Trials of side-chain replacements in a nanobody against an NAD(P)-binding domain-containing protein

The target is an NAD(P)-binding domain-containing protein from Clupeocephala, and the binder is a nanobody.

Target sequence: MSDSIKNVAIFGATGMTGLATLPIAVAAGYNVTVLVRDPAKLPDDHKASRVVVGDVLKKDDVKKTLEGQDAVIIILGTRNDLT

Starting nanobody sequence, its residues numbered in order from the first: EVQLLESGGGLVQPGGSLRLSCAASGRTSSVYVMGWFRQAPGKGREFVATIDRTGKKPYYGDSVKGRFTISRDNSKNTAYLQMNSLRAEDTAVYYCAAGNTWDYKDGPEKFLDYWGQGTQVTVSS

Predicted structure:
């Protein structure tokens, strides 16, 4: 279906929605890159192609995560705001 | 800014052992991956081993698999390379490297931002 999109970055991958989204994106055949603050929160059997350890508030960490990506999924903050 | 300080290199006979250490300092919260590379005279830099922060994902180059063991002690921000059954072809400058990115497809060497100055290992009778 999306033969022009192969490399996808996910911000917020260790939140509740992010942990559900990561395996779906991998199963859809994307090369998924995640930016995480604590990689221990990722399941041991995650299938992300690239893990960047850093902070979404740090420009250099975001820039590294976005390098070479065709699309971005942003799942930041929405869950925490819902009480 | 991460600084890497290697130690433990030296002269050893074939069949011998050495343990290399690499201590990281500075912004160690960004140190997710630590690893070792080597460069023999007249050759390109060769991947030796990497390990992630969990210590559960060691990865080795084919030429050292079964003989070398990488480990890390996060309380000391230090990686170790235990080198056993050393051969003349293991003679090289060994470099510690570190970064914040683990890439499962392209290999770890493309995302290692910090490098030590190297320690000489010489295997000679």
């Amino acid at each position: 279906m999306s033969d022009s999109i192969k490399n996808v970055a996910i911000f917020g991958a260790t939140g509740m929605t992010g942990l559900a989204t990561l395996p779906i994106a991998v199963a859809a055949g994307y090369n998924v890159t995640v930016l995480v603050r604590d990689p221990a929160k990722l399941p041991d059997d995650h299938k992300a192609s690239r893990v960047v350890v850093g902070d979404v508030l740090k420009k250099d960490d975001v820039k590294k995560t976005l390098e070479g990506q065709d699309a971005v999924i942003i799942i930041l903050g929405t869950r925490n705001d819902l009480t | 800014e991460v600084q890497l300080l290697e130690s433990g290199g030296g002269l050893v006979q074939p069949g011998g052992s050495l343990r290399l250490s690499c201590a990281a300092s500075g912004r160690t919260s960004s140190v997710y991956v630590m690893g070792w590379f080597r460069q023999a005279p007249g050759k390109g830099r060769e991947f030796v081993a990497t390990i992630d922060r969990t210590g559960k994902k060691p990865y080795y180059g084919d030429s050292v698999k079964g003989r070398f063991t990488i480990s890390r002690d996060n309380s000391k921000n230090t990686a170790y390379l235990q080198m056993n059954s050393l051969r003349a072809e293991d003679t090289a400058v060994y470099y510690c490297a570190a970064g914040n990115t683990w890439d499962y497809k392209d290999g770890p060497e493309k995302f290692l931002d910090y490098w030590g100055q190297g320690t000489q290992v010489t295997v000679s009778s």

No assay was run: the structures, and every effect on binding described here, are a model's predictions.

Trial 1 made one replacement in the starting nanobody, S29→L. The call for S29→L: predicted binding was down, and by a wide margin. S29 sits in CDR1 and had no steady contact with the target. With leucine there, the model found no placement of the binder that it trusted, so no new contacts can be described. The old contacts do not explain so large a fall. One possible inference is that a greasy side chain suited this loop poorly. The starting nanobody remained the parent sequence.

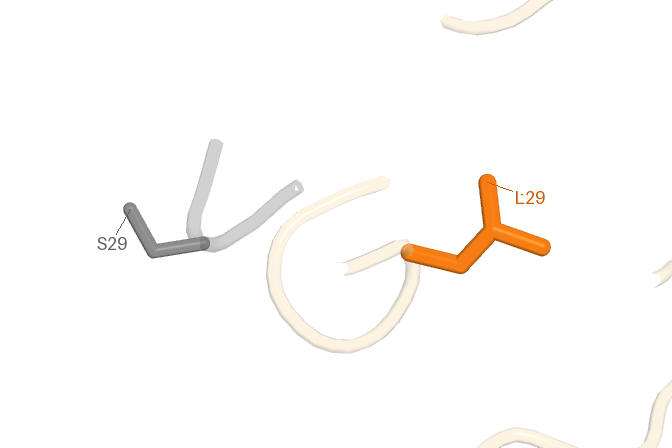
Close-up of S29→L laid onto the earlier pose, with the old side chain gray and the new one orange; target residues are blue in these views, but none is close enough here to be drawn. Each close-up shows one of several predicted models, with close polar atoms joined by dashes; the description keeps to bonds found in a majority of the models.

Trial 2 combined three replacements, Y32→L/Y104→T/K105→G. The triple variant was predicted to be a much looser binder than the parent sequence. In CDR1, Y32 had packed against the target's P39, V51 and V53. In CDR3, Y104 had packed against H46 and S49 and paired with S49 backbone to backbone, while K105 had lain against N31. None of the three new side chains was placed reliably. All three replacements cut away bulk, so lost packing is a reasonable inference, though the trial cannot say which one mattered most. None was kept.

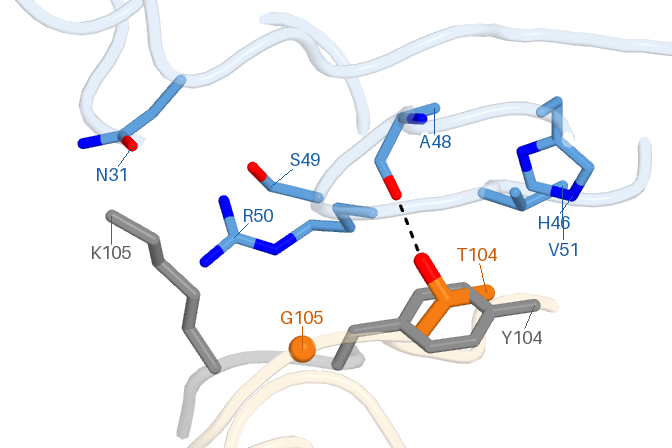
Close-up of Y104→T and K105→G, with target residues N31, H46, A48, S49, R50 and V51.

Trial 3 made a single replacement in CDR2, K57→Y. The outcome of K57→Y for predicted engagement of the target was an improvement. K57 had made only marginal contact with the target's D44 and H46. In the new model, the side chain of Y57 formed a hydrogen bond to the backbone of D44, and elsewhere the binder's F111 gained packing against K64. The likely reason is that tyrosine's hydroxyl gave this position a definite polar contact where lysine had offered little. K57→Y was carried forward into the parent sequence.

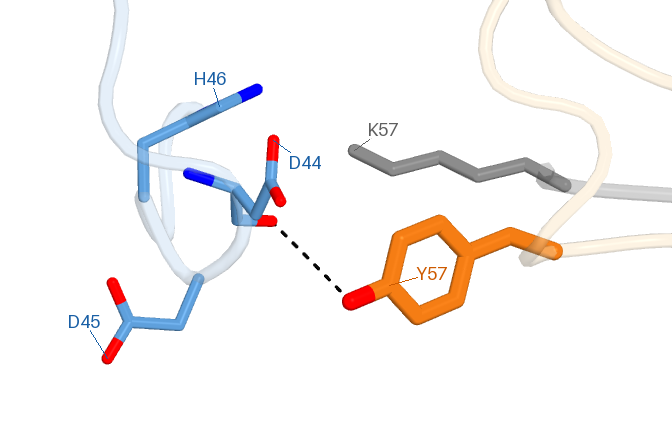
Close-up of K57→Y, with target residues D44, D45 and H46.

Trial 4 paired two CDR3 replacements, N100→T/K105→Q. The interface predicted for the pair was likely much worse than that of the parent sequence. N100 had been busy: its backbone paired with the backbone of V53, and its side chain hydrogen-bonded to V53's backbone and to D61 and K64. K105 had packed against N31. Neither new residue received a dependable placement. Threonine is smaller than asparagine and lacks its amide, so it probably could not replace all of those polar contacts, but the share owed to K105→Q is unknown. Both were dropped.

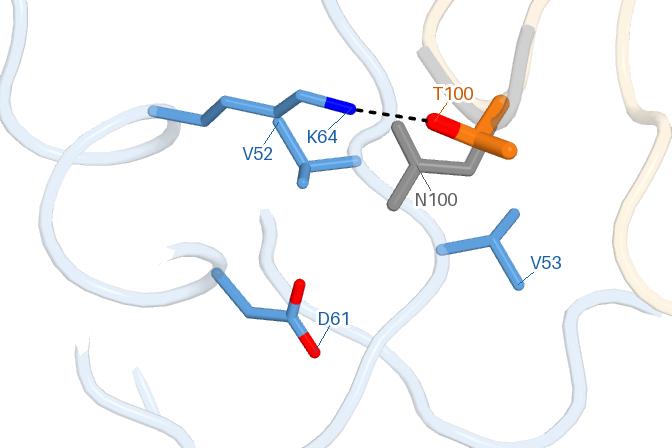
Close-up of N100→T, with target residues V52, V53, D61 and K64.

Trial 5 made one replacement near the end of CDR3, D113→Y. The call for D113→Y: predicted binding was down, again by a wide margin. D113 had formed a salt bridge with the target's K64. Tyrosine carries no negative charge to offer that lysine, which is the likeliest reason for the fall, and the model could not place the variant with confidence. The parent sequence kept D113.

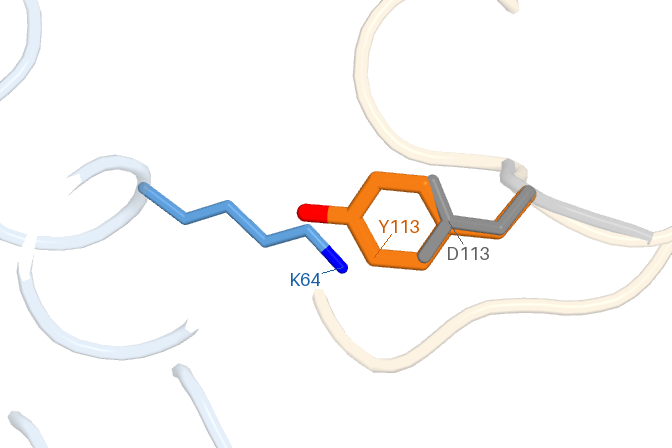
Close-up of D113→Y laid onto the earlier pose, with target residue K64.

Trial 6 combined Y32→Q/R53→H/F111→L, touching CDR1, CDR2 and CDR3 in turn. The variant was predicted to be a much looser binder than the parent sequence. Y32 had packed against P39, V51 and V53, and F111 against R50, K64 and E67, while R53 had no steady contact with the target. No trustworthy pose emerged for the variant. Two aromatic rings had been removed from packed positions, which may account for the loss, but the trial does not separate them or clear R53→H. The parent sequence was unchanged.

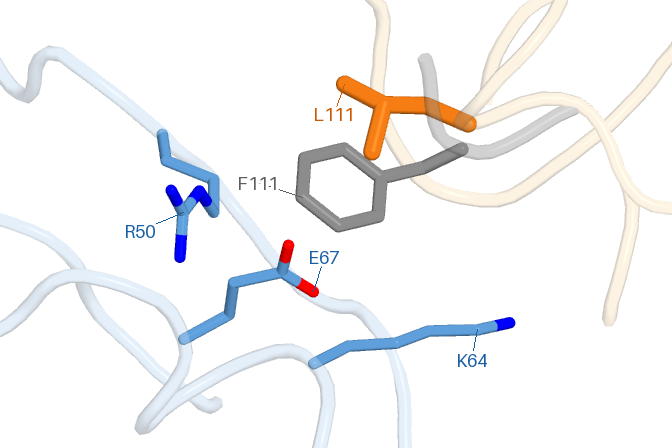
Close-up of F111→L laid onto the earlier pose, with target residues R50, K64 and E67.

Trial 7 combined three CDR3 replacements, W102→F/Y104→R/F111→L. The outcome of the three together for predicted engagement of the target was a loss, and a large one. W102 had met the target by backbone pairing with V51. Y104 had paired with S49 in the same way and packed against it, and F111 had packed against R50, K64 and E67. The model gave no reliable position for any of the replacements. Y104→R also brought a positive charge into a region that already contains the target's R50, a plausible but unproven contributor. Nothing was carried forward.

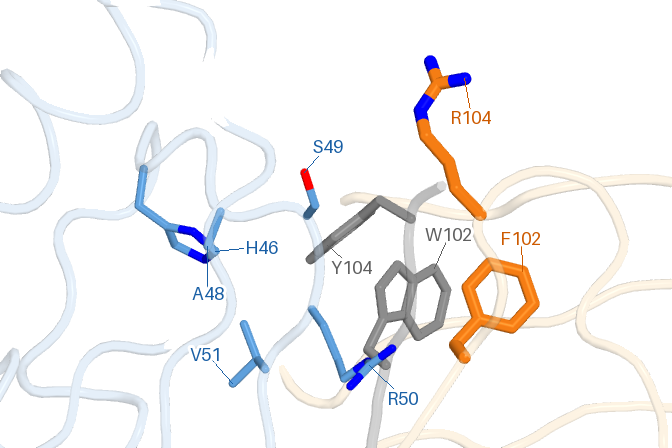
Close-up of Y104→R and W102→F laid onto the earlier pose, with target residues H46, A48, S49, R50 and V51.

Trial 8 tested F111→L by itself. The interface predicted for F111→L was likely much worse than that of the parent sequence. F111 had packed against R50, K64 and E67, and no confident arrangement was found once leucine took its place. Leucine is hydrophobic too, so greasiness alone does not seem to be enough; the inference is that the aromatic ring matters here. This replacement was sufficient for a large predicted loss, so the two earlier combinations containing it say little about their other members. F111 stayed.

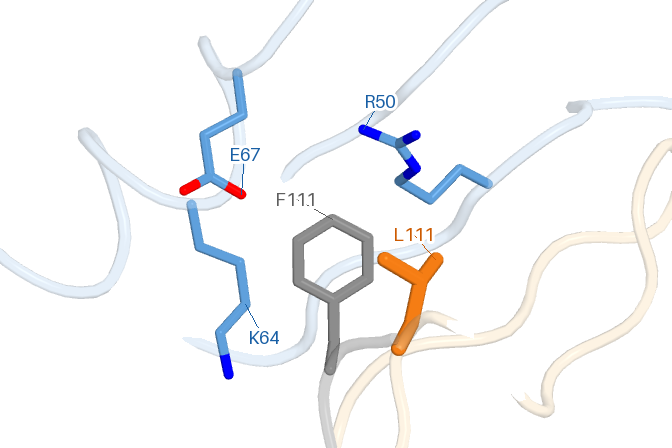
Close-up of F111→L, with target residues R50, K64 and E67.

Trial 9 paired two neighbors in CDR3, T101→V/W102→Y. The call for T101→V/W102→Y: predicted binding was up. T101 had packed against R50 and V52; V101 kept both contacts and added packing against K64. Y102 kept the backbone pairing with V51 that W102 had made. Valine's more hydrophobic side chain probably suits this packed spot, but the two replacements were not tested apart, so neither can claim the gain. Both entered the parent sequence.

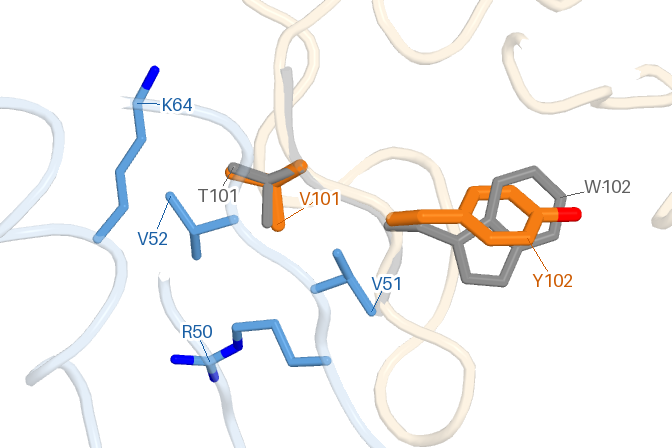
Close-up of T101→V and W102→Y, with target residues R50, V51, V52 and K64.

Trial 10 combined V101→W/K105→H/K110→H. The variant was predicted to be a much looser binder than the parent sequence. V101 had packed against R50, V52 and K64. K105 had packed against N31 and paired with the backbone of S49, and K110 had formed a salt bridge with E67 despite lying near the like-charged R50. None of these contacts could be followed into the variant, which had no trusted pose. Tryptophan is far bulkier than valine and may not have fitted, but the histidines could equally have contributed. All three were set aside.

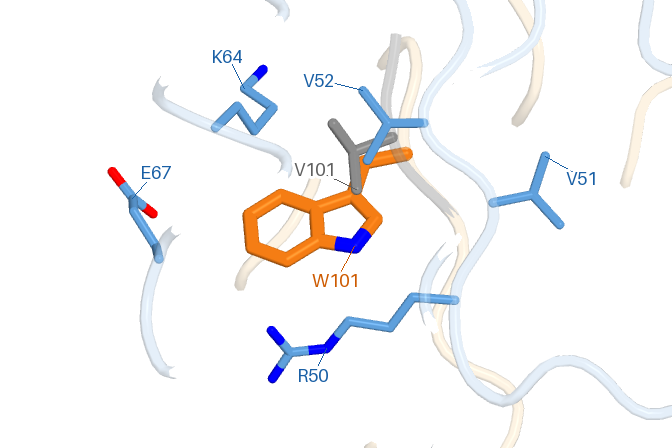
Close-up of V101→W, with target residues R50, V51, V52, K64 and E67.

Trial 11 made the single replacement K110→R. The outcome of K110→R for predicted engagement of the target was no real change. Arginine kept both features of lysine at this position, the salt bridge with the target's E67 and the uneasy closeness to R50. Since the positive charge was conserved, a level result is what the contacts would suggest. The parent sequence retained K110.

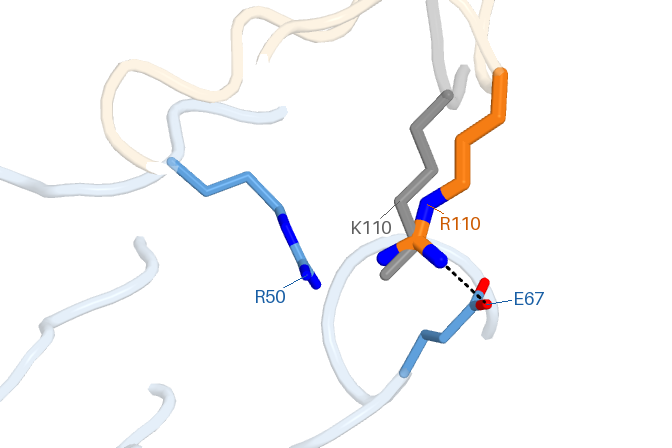
Close-up of K110→R, with target residues R50 and E67.

Trial 12 returned to position 113 with D113→S. The interface predicted for D113→S was likely much worse than that of the parent sequence. The salt bridge between D113 and the target's K64 was again at stake, and again the model reached no confident placement. Serine is small and polar, unlike the tyrosine tried before it, yet both lack a negative charge. That shared lack is the simplest inference for both losses. D113 was kept.

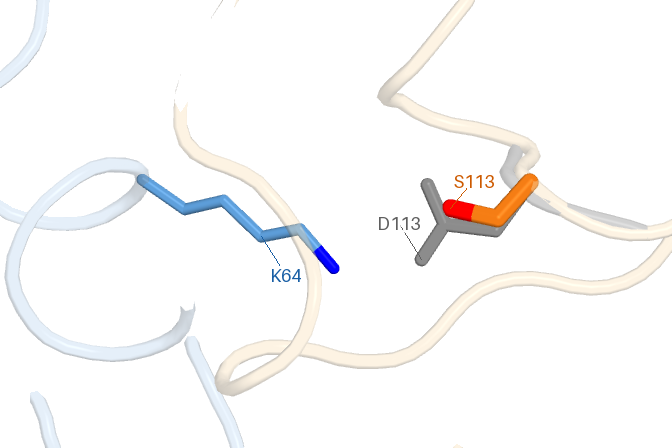
Close-up of D113→S laid onto the earlier pose, with target residue K64.

Trial 13 made the replacement K110→Y. The call for K110→Y: predicted binding was down by a wide margin. K110 had bridged to E67 while sitting close to R50. Tyrosine cannot supply the positive charge for that bridge, and no pose for the variant was trusted. Set beside the level result for arginine, this suggests that charge matters more than the exact side chain. K110 remained.

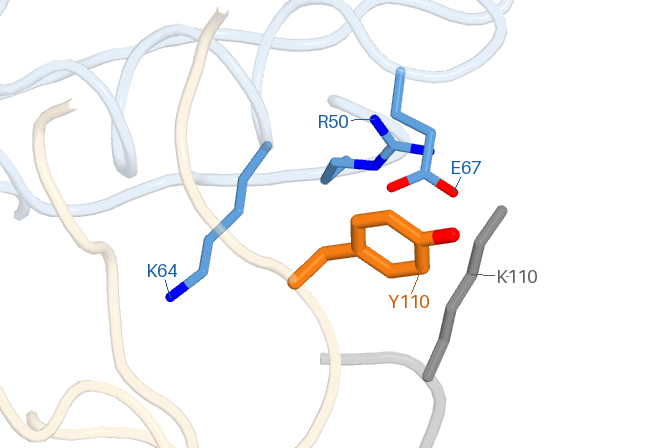
Close-up of K110→Y laid onto the earlier pose, with target residues R50, K64 and E67.

Trial 14 made the replacement D106→R, also in CDR3. The variant was predicted to be a looser binder than the parent sequence, a plain loss rather than a large one. D106 had formed a salt bridge with the target's R50. R106 instead placed a like charge near R50, though it gained a salt bridge with E67. Nearby, Y104 lost its packing against H46, and K105 gave up its backbone pairing with S49 for packing against that residue. The new bridge apparently did not repay the lost attraction to R50. D106 was retained.

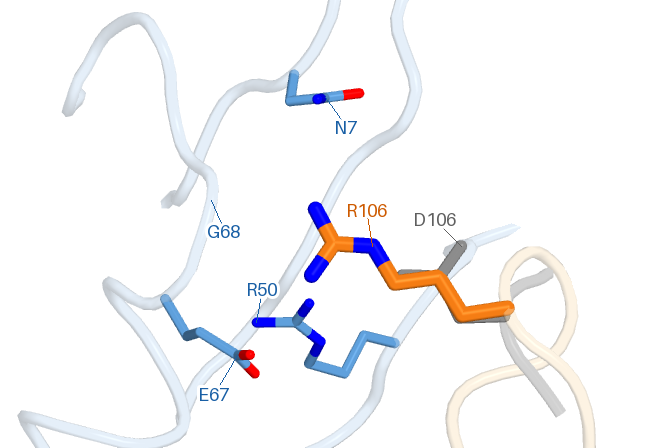
Close-up of D106→R, with target residues N7, R50, E67 and G68.

Trial 15 combined V33→A/K110→R/F111→Y. The outcome of the three together for predicted engagement of the target was an improvement. Position 33, in CDR1, had no steady target contact before or after. R110 stayed near R50 but no longer bridged to E67. Y111 kept packing against K64 and gained a hydrogen bond to E67, while the binder's R53 came to pack against P39. Tyrosine preserves the aromatic ring and adds a hydroxyl, which may explain part of the gain. K110→R had been level alone, but V33→A and F111→Y were never separated, so the credit stays shared. All three were carried forward.

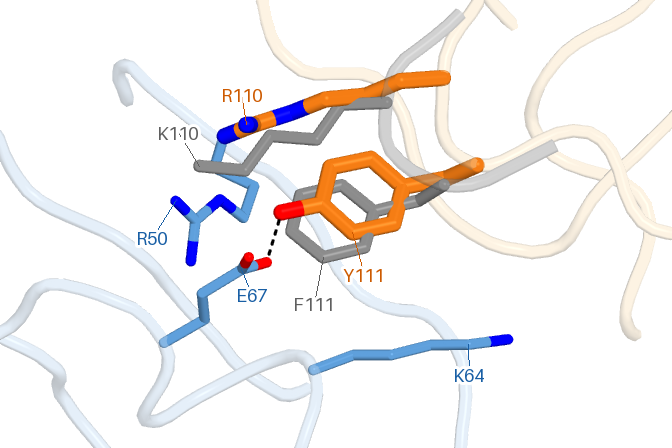
Close-up of F111→Y and K110→R, with target residues R50, K64 and E67.

Trial 16 made the replacement G107→A. The interface predicted for G107→A was likely about equal to that of the parent sequence. Neither glycine nor alanine touched the target steadily at this CDR3 position. The only shift was at K105, which packed against S49 instead of N31. Adding one methyl group away from the contacts seems to have made little difference. G107 was kept, leaving the result of trial 15 as the best design overall.

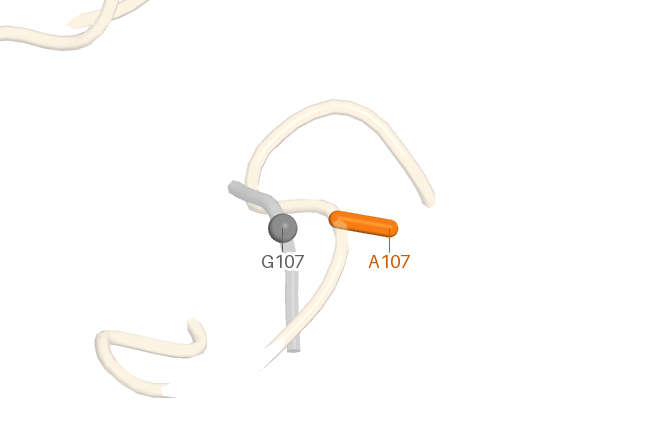
Close-up of G107→A, with no target residue close enough to be drawn.

Final nanobody sequence, carrying V33→A, K57→Y, T101→V, W102→Y, K110→R and F111→Y: EVQLLESGGGLVQPGGSLRLSCAASGRTSSVYAMGWFRQAPGKGREFVATIDRTGKYPYYGDSVKGRFTISRDNSKNTAYLQMNSLRAEDTAVYYCAAGNVYDYKDGPERYLDYWGQGTQVTVSS

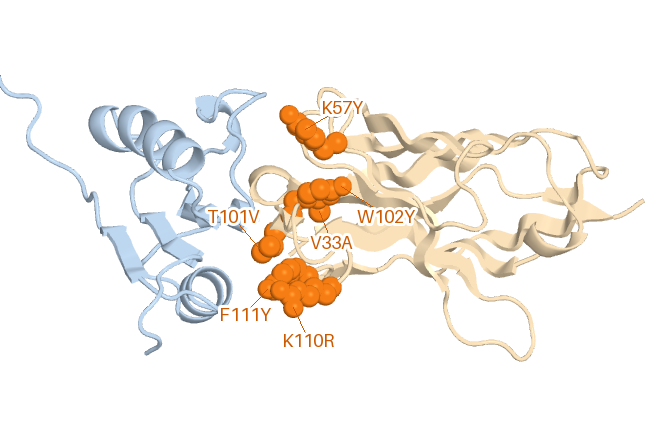
The whole final complex, with the target pale blue, the binder pale orange, and the side chains that differ from the start shown as orange spheres.

This design was predicted to bind far better than the starting nanobody, though the model was only moderately confident in its interface.

The predictions favor a binder whose CDR3 runs along the target's R50–V53 strand and the adjoining S49, with N100, Y102 and Y104 pairing backbone to backbone with V53, V51 and S49. Around that core, the target offers positive charges at R50 and K64, and the clearest lesson concerns them. Position 113 should keep its aspartate for K64, since both uncharged replacements failed alone. D103 also bridges to R50 in the final model, though it was never varied. An acid at 106 is favored over arginine, more tentatively, because its bridge to R50 is not among the final contacts.

Position 111 needs an aromatic ring: leucine failed alone, while tyrosine appeared in a successful combination. Position 110 favors a positive charge, with lysine and arginine predicted to be equivalent and tyrosine much worse. A compact hydrophobic residue looks suitable at 101, and tryptophan there is doubtful, though both were tested only in company. Asparagine at 100 and tyrosine at 32 and 104 are sensible to keep for their many contacts, but their replacements were never isolated. The same doubt applies to K105.

In CDR2, tyrosine was favored over lysine at 57, although the final model shows T54 and K56, not Y57, in contact with D44. In CDR1, leucine at 29 is best avoided, even though the contacts do not show why. Overall, the predictions favor keeping charges matched to R50, K64 and E67, keeping aromatic rings where they pack, and being wary of changing several contact residues at once.